User: The target is a ferredoxin from Methylococcaceae.

Target sequence: MAAITLLAQRQPGGTLERIQVRGRCPGRTLMDVIEQQGLRHRCVCRSGECGQCAVKVAILSREGAKRPQLHLGEAERKTLFAKGKLTRHQYASPILAYSAPIWRLACQYQVGEEDIVVAL

Starting minibinder: NRKRMKKKLKKLAKKVLKKLRKASKGKSKQFERDVKKLAKKFAKLVGQDIHSPDFMNDLQDTIIDVIMMVEVYVKDEKLIDELIEIFNGVVALQ

Predicted starting complex, target first:
């Protein structure tokens, strides 16, 4: 089960906190994890269309691991680009070279095996 | 004190960029470009008035990117603590 670290302010203008997520949530989205920690978000759609759940993600490689390629679905790509979260170069392909950090929609991010740091 | 806080930010930015530049050698062109972009963001930030309306948003954006890059490429917990501390110090001044 992935280790998830959240970088978040609990209130606008509040202090930045580093929160280590405890417990296992197989099959959950990153948005579910964020809500479970009592953190606020403005997403109303959960379909990847509104873009209000956009967060920065950094995937932590294990020592010696190869850099993965990121595959973003069309809806997520279009929404992130429309919100100014992808460059024109990044938007041109559904496959991105691994880069840290990268914008993702929390409602479209299925929690997997990789350790991640997420900024809200 | 605002002037002291900006001096701390400048000093920390210099330290962080040095470590990120070292970590980026021989890795990838994208990582090197990201570090150059970050250096420009720090330079802009240091030049801003701490009381300007955009300062907190720019600080937050820059500090978060830096912490995330340090988490992945440098893995220096002490440096991450310093970055969080300076951000929270600025919050206390607002």
């Amino acid at each position: 089960m992935a280790a998830i670290t959240l970088l978040a302010q609990r209130q606008p203008g509040g202090t930045l906190e580093r929160i280590q997520v405890r417990g296992r949530c197989p099959g959950r989205t990153l948005m579910d994890v964020i809500e479970q920690q009592g953190l606020r978000h403005r997403c109303v759609c959960r379909s990847g269309e509104c873009g209000q759940c956009a967060v920065k993600v950094a995937i932590l490689s294990r020592e010696g691991a190869k850099r993965p390629q990121l595959h973003l679905g069309e809806a997520e790509r279009k929404t992130l680009f429309a919100k100014g979260k992808l460059t024109r170069h990044q938007y041109a392909s559904p496959i991105l070279a691994y880069s840290a950090p990268i914008w993702r929609l929390a409602c479209q991010y299925q929690v997997g095996e990789e350790d991640i740091v997420v900024a809200l | 004190n605002r002037k002291r806080m900006k001096k701390k930010l400048k000093k920390l930015a210099k330290k962080v960029l040095k470590k990120l530049r070292k970590a980026s050698k021989g890795k990838s062109k994208q990582f090197e470009r990201d570090v150059k972009k970050l250096a420009k963001k720090f330079a802009k930030l240091v030049g801003q008035d701490i009381h300007s309306p955009d300062f907190m948003n720019d600080l937050q954006d820059t500090i978060i990117d830096v912490i995330m890059m340090v988490e992945v490429y440098v893995k220096d917990e002490k440096l991450i603590d310093e970055l969080i501390e300076i951000f929270n110090g600025v919050v206390a001044l607002q």

Model: All the structures and outcomes that follow are computational predictions, and none has been tested experimentally.

User: The first variant makes I67Q in the binder's third helix, K75S in the loop after it and V91H in the fourth helix. What happens?

Model: It is predicted to bind far more weakly, so the starting design remains the template. In that design, binder I67 rests against target L7, V91 lies against target G13, and K75 has no lasting contact. The variant cannot be placed reliably on the target, so its contacts are unknown. Making two hydrophobic contact residues polar may be the cause, but no single mutation can be blamed.

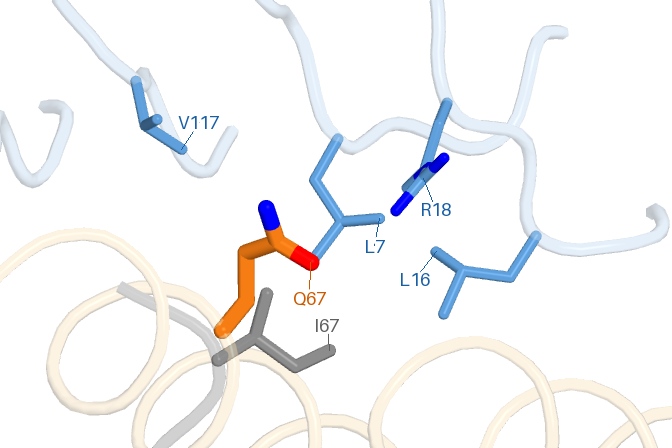
I67Q is shown with target L7, L16, R18 and V117; in the close-ups, the old side chain is gray, the new one orange and the target's residues blue. Dashes in these pictures mark polar contacts in a single prediction; the discussion ignores those that don't recur across predictions.

User: What about D34E in the second helix, with D61E and V72Y in the third?

Model: Predicted binding is about the same, and the template stays. Binder D34 hydrogen-bonds to target S99 and D61 forms a salt bridge with target K56, whereas the longer glutamates only graze A100 and K56, respectively. Y72 keeps valine's contact with target L60 and also reaches I59, Y98 and A100. The ring's wider coverage may offset the lost polar contacts, or each change may matter little.

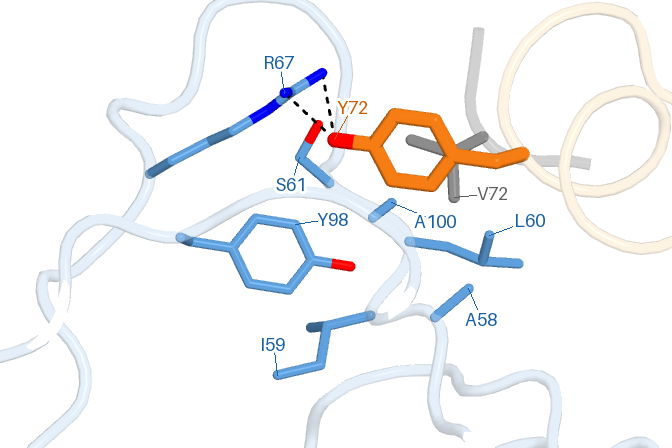
V72Y is shown with target A58, I59, L60, S61, R67, Y98 and A100.

User: How does M68Y, in the middle of the third helix, fare?

Model: The predicted effect is neutral, so it is not kept. Binder M68 nestles among target K56, V57, A58, P101, V117, V118 and A119. The stiffer tyrosine instead meets A58, I59, Y98 and P101, and the binder shifts. Binder D61 and I64 settle against target K56, and Q60 hydrogen-bonds to the backbone of target L120. Meanwhile, binder D34, I67 and E71 lose target S99, L7 and V117, respectively. The ring seems to be accommodated by a different, comparable fit.

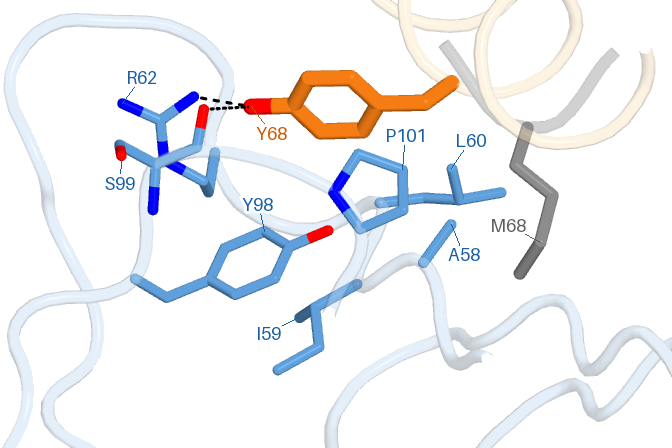
M68Y is shown with target A58, I59, L60, R62, Y98, S99 and P101.

User: And I64V in the third helix, with I84E and V91K in the fourth?

Model: There is no clear change in predicted binding, and the template is unchanged. Binder residue 64 only brushes target K56 and A119 in either form. E84 trades isoleucine's contact with target L16 for a salt bridge to R18, and K91 trades valine's contact with G13 for a hydrogen bond to Q9. Elsewhere, binder Q30 hydrogen-bonds to target R67, though R33 brings a like charge near it. Binder D34 moves from target S99 to A100, and F87 leaves target Q9. Polar residues appear tolerable at 84 and 91 when they find partners.

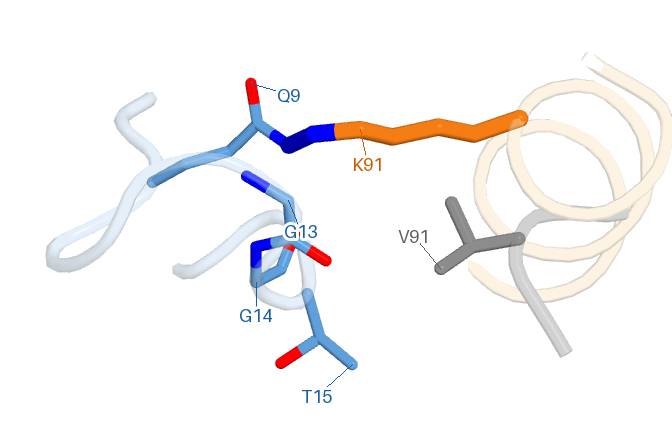
V91K is shown with target Q9, G13, G14 and T15.

User: What does M69F do in the third helix?

Model: It leaves predicted binding essentially level and is not adopted. Binder M69 touches target A100, and phenylalanine extends that contact to P101. A hydrophobic ring suits these small nonpolar loop residues, but the extra surface brings no evident benefit.

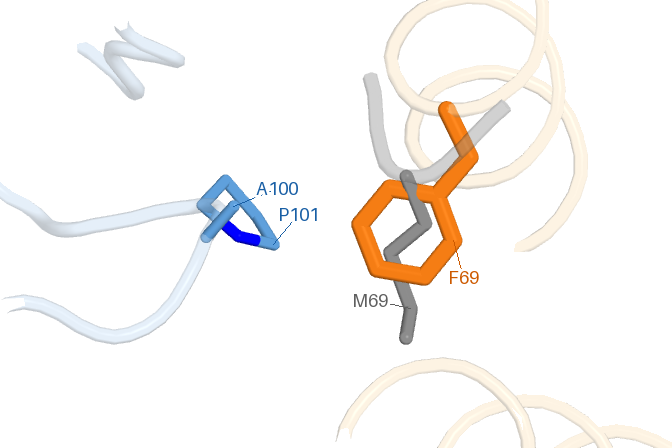
M69F is shown with target A100 and P101.

User: What about K10A, in the first helix?

Model: The predicted effect is negligible, so the template stays. Neither lysine nor alanine engages the target from this position. Binder V72 loses its contact with target L60, at no apparent cost.

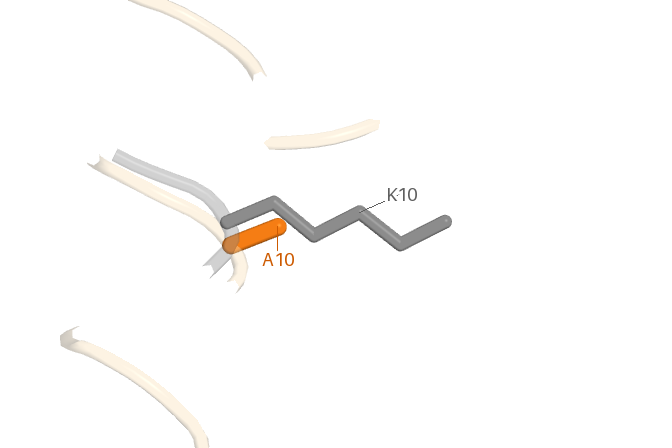
K10A is shown, with no target residue near enough to draw.

User: How does I84D do by itself?

Model: This variant is predicted to bind about as tightly as the template and is not kept. Like the earlier glutamate, binder D84 gives up target L16 and forms a salt bridge with R18. Binder Y73 gains contact with target A100, while I67 loses L7. Position 84 lies within reach of both a leucine and an arginine, which may be why hydrophobic and acidic side chains serve equally well.

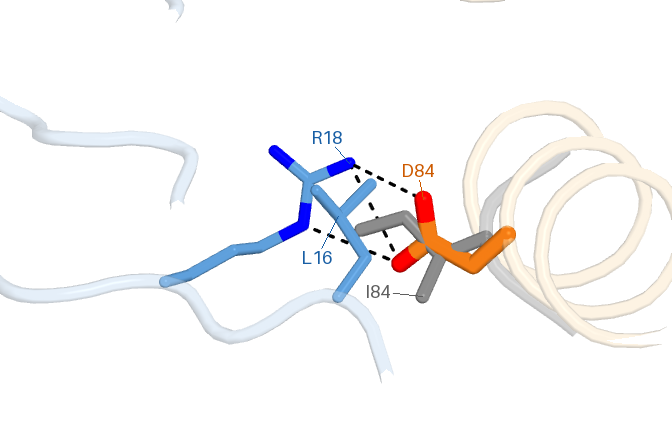
I84D is shown with target L16 and R18.

User: Next are S28A in a binder loop, E71Q in the third helix and E77M in the fourth. What is the result?

Model: Predicted binding holds steady, and the template does too. Binder E71 and E77 both form salt bridges with target R18, and the uncharged replacements give these up. Q71 keeps contact with target V117 and adds L60, while M77 only skims R18. A28 lightly touches target R67, where serine had no regular partner. Binder V91 gains target G14, while D34 loses S99 and F87 loses Q9. The R18 salt bridges therefore look dispensable, at least in this combination.

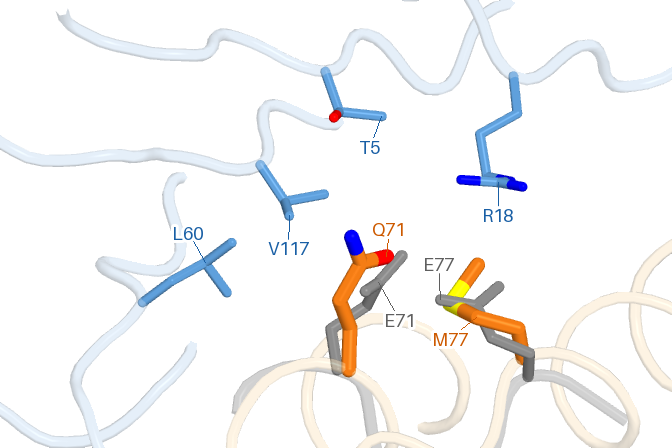
E71Q and E77M are shown with target T5, R18, L60 and V117.

User: What if the charge in the loop before the fourth helix is reversed, with K75E?

Model: That makes no real difference to predicted binding, so it is not retained. Neither binder K75 nor E75 holds a contact with the target, and without a partner the sign of the charge seems unimportant.

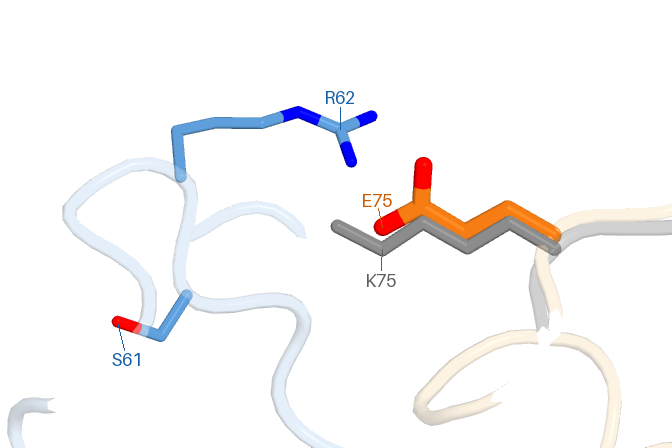
K75E is shown with target S61 and R62.

User: And D81S, in the fourth helix?

Model: The predicted effect is positive, and this variant becomes the template. Binder residue 81 has no stable contact with the target as either aspartate or serine. The gains appear in the binder's second helix: Q30 hydrogen-bonds to the backbone of target Y98, D34 rests against A100, and K37 hydrogen-bonds to the backbone of P101. A firmer hold on that target loop may account for the improvement, though the contacts do not show how the serine brings it about.

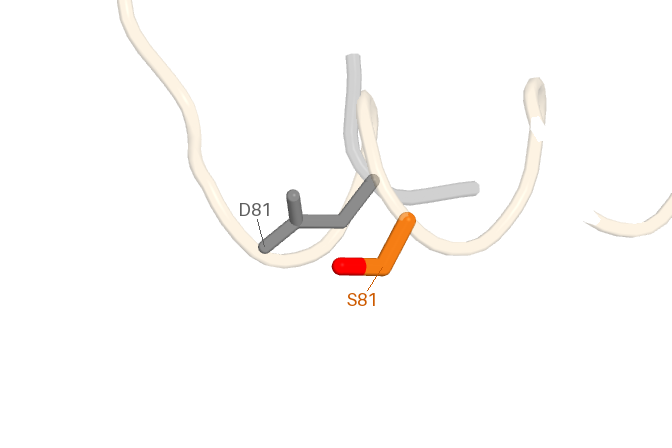
D81S is shown, with no target residue near enough to draw.

User: With S81 in place, what does M69L do?

Model: Predicted binding stays about where it is, so the mutation is not kept. In this template binder M69 only grazes target A100, and leucine sits more fully against it. As with phenylalanine, more nonpolar contact here is not enough by itself.

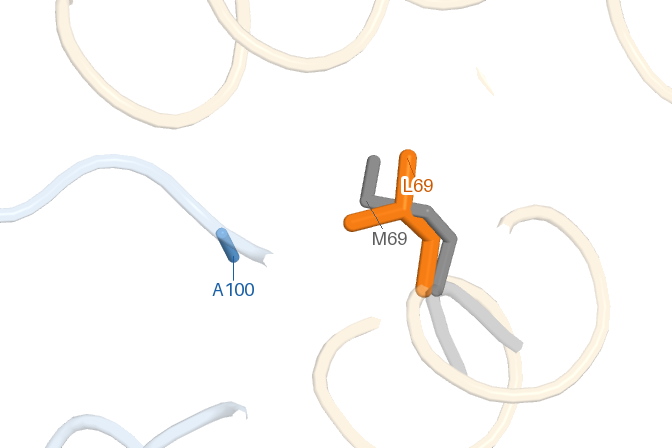
M69L is shown with target A100.

User: What about M69L together with V46L in the second helix and L59V in the third?

Model: This variant is predicted to bind more tightly, and all three mutations join S81 in the template. Binder L69 again lies against target A100, while binder positions 46 and 59 have no persistent target contact before or after. Since M69L alone is neutral, the gain seems to need one or both of the others. They might adjust how the binder's helices fit together, but the interface contacts do not explain it.

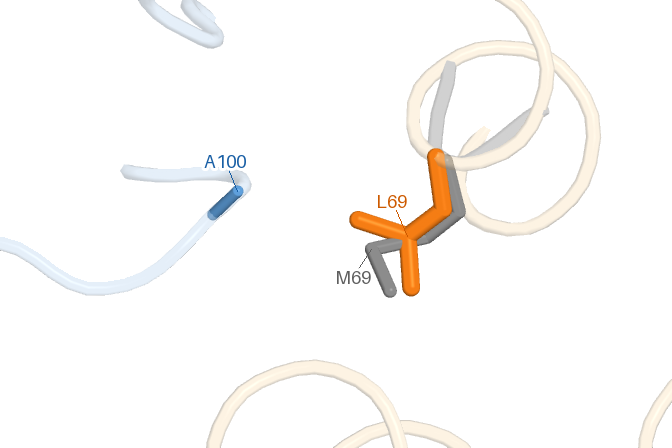
M69L, from the variant that also carries V46L and L59V, is shown with target A100.

User: How does D65Y, in the third helix, turn out?

Model: The predicted effect is negative, and the template is retained. Binder D65 forms a salt bridge with target K56 and touches P101. Tyrosine keeps the P101 contact and hydrogen-bonds to the backbone of A100, but cannot supply a negative charge for K56. Binder Q30 also loses its hold on target Y98, and K37 loses its hydrogen bond to P101. The cost probably reflects the missing salt bridge, a looser grip on the loop, or both.

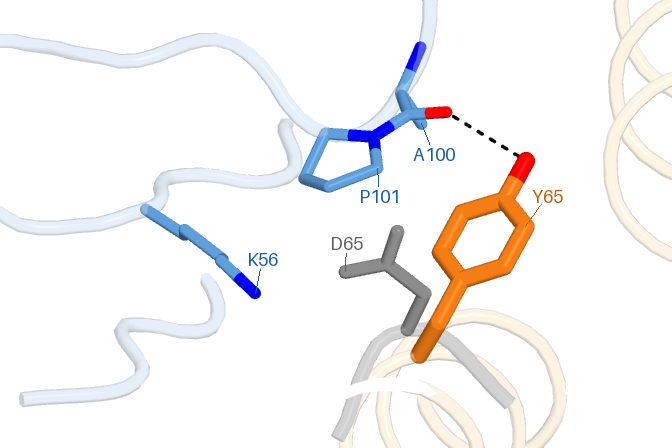
D65Y is shown with target K56, A100 and P101.

User: What happens with R33E and K41S in the second helix, plus I80V in the fourth?

Model: The net predicted effect is neutral, and none is carried forward. Binder R33 lies against the like-charged target R67, and glutamate turns that pairing into a salt bridge. S41 removes a positive charge near target K56, while V80 has less contact with target R18 than isoleucine does. Binder V72 gains target I59, but D61 and E77 lose their salt bridges to target K56 and R18, and I84 slips off R18. These losses may cancel any benefit of the better charge matching.

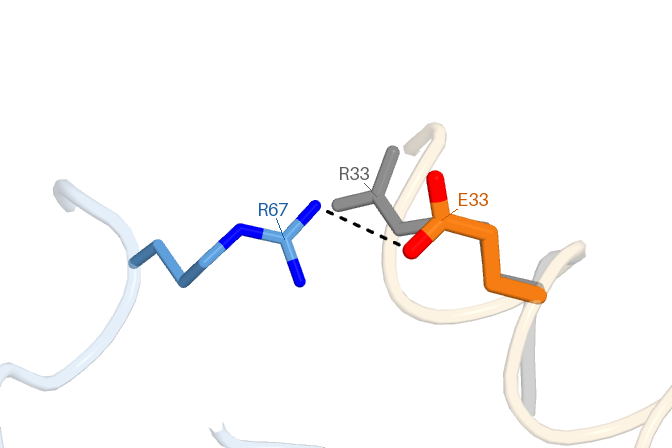
R33E is shown with target R67.

User: And K41L alone?

Model: It is predicted to bind neither more tightly nor more weakly, so the template stays. Leucine removes the like-charge pairing of binder K41 with target K56 but makes no contact of its own. The salt bridge from binder D61 to K56 disappears again, so relieving the repulsion may come with an offsetting loss.

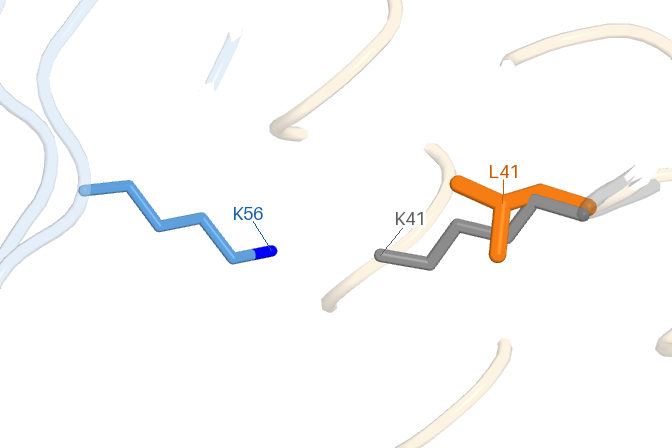
K41L is shown with target K56.

User: What do D61P, D65Q and E71D do together in the third helix?

Model: The predicted effect is strongly negative, and the template is kept. Binder D61 has a salt bridge and a backbone hydrogen bond to target K56, and proline makes neither. Q65 still touches target P101 but also loses its salt bridge to K56. D71 preserves glutamate's contacts with target R18 and V117, while binder K37 loses its hydrogen bond to P101. Leaving K56 without either acidic partner is a plausible cause, and proline may also distort the helix, but these effects cannot be separated.

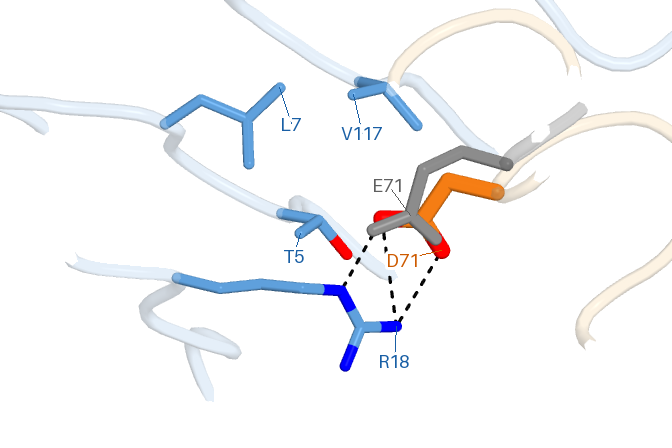
E71D is shown with target T5, L7, R18 and V117.

User: Which design is best overall?

Model: The best carries V46L, L59V, M69L and D81S. It is predicted to bind far more tightly than the starting design, with a confidently modelled interface.

Final sequence: NRKRMKKKLKKLAKKVLKKLRKASKGKSKQFERDVKKLAKKFAKLLGQDIHSPDFMNDVQDTIIDVIMLVEVYVKDEKLISELIEIFNGVVALQ

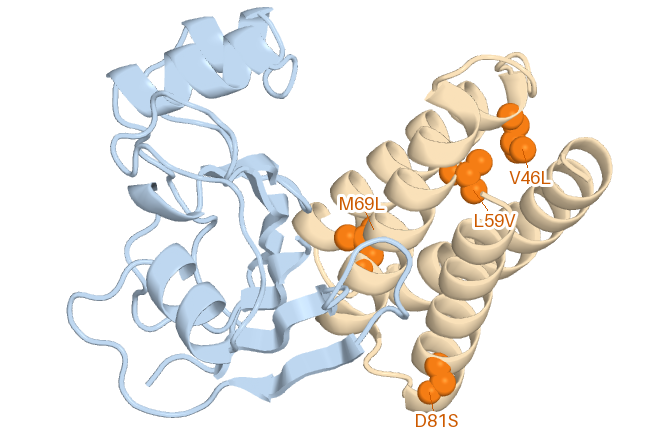
The whole final complex is shown with the target pale blue, the binder pale orange and the side chains that differ from the start as orange spheres.

User: What does this target want from a binder?

Model: The predictions favor a hydrophobic face on the binder's third helix. M68 sits among target residues 56 to 58, P101 and 117 to 119, flanked by I64 on target L16, I67 on L7, L69 on A100 and V72 on A58 and L60. Aromatic replacements at 68, 69 and 72 are tolerated without evident gain. The fourth helix extends the interface, with binder I84, F87 and N88 around target L16 and V91 against G13.

They also favor acidic side chains facing target K56, especially binder D65, since the salt bridge from D61 can be lost with no net cost. Binder Q30, D34 and K37 supply hydrogen bonds to the target loop from Y98 to P101. The area around target R18 is more forgiving: binder E71 and E77 can be neutralized, and position 84 can be hydrophobic or acidic.

The changes to avoid are a bulky uncharged residue at 65, removing both acids near target K56, particularly with a proline, and the combination of I67Q, K75S and V91H. Positions away from the interface deserve attention too, as both predicted gains involve binder residues with no steady contact with the target.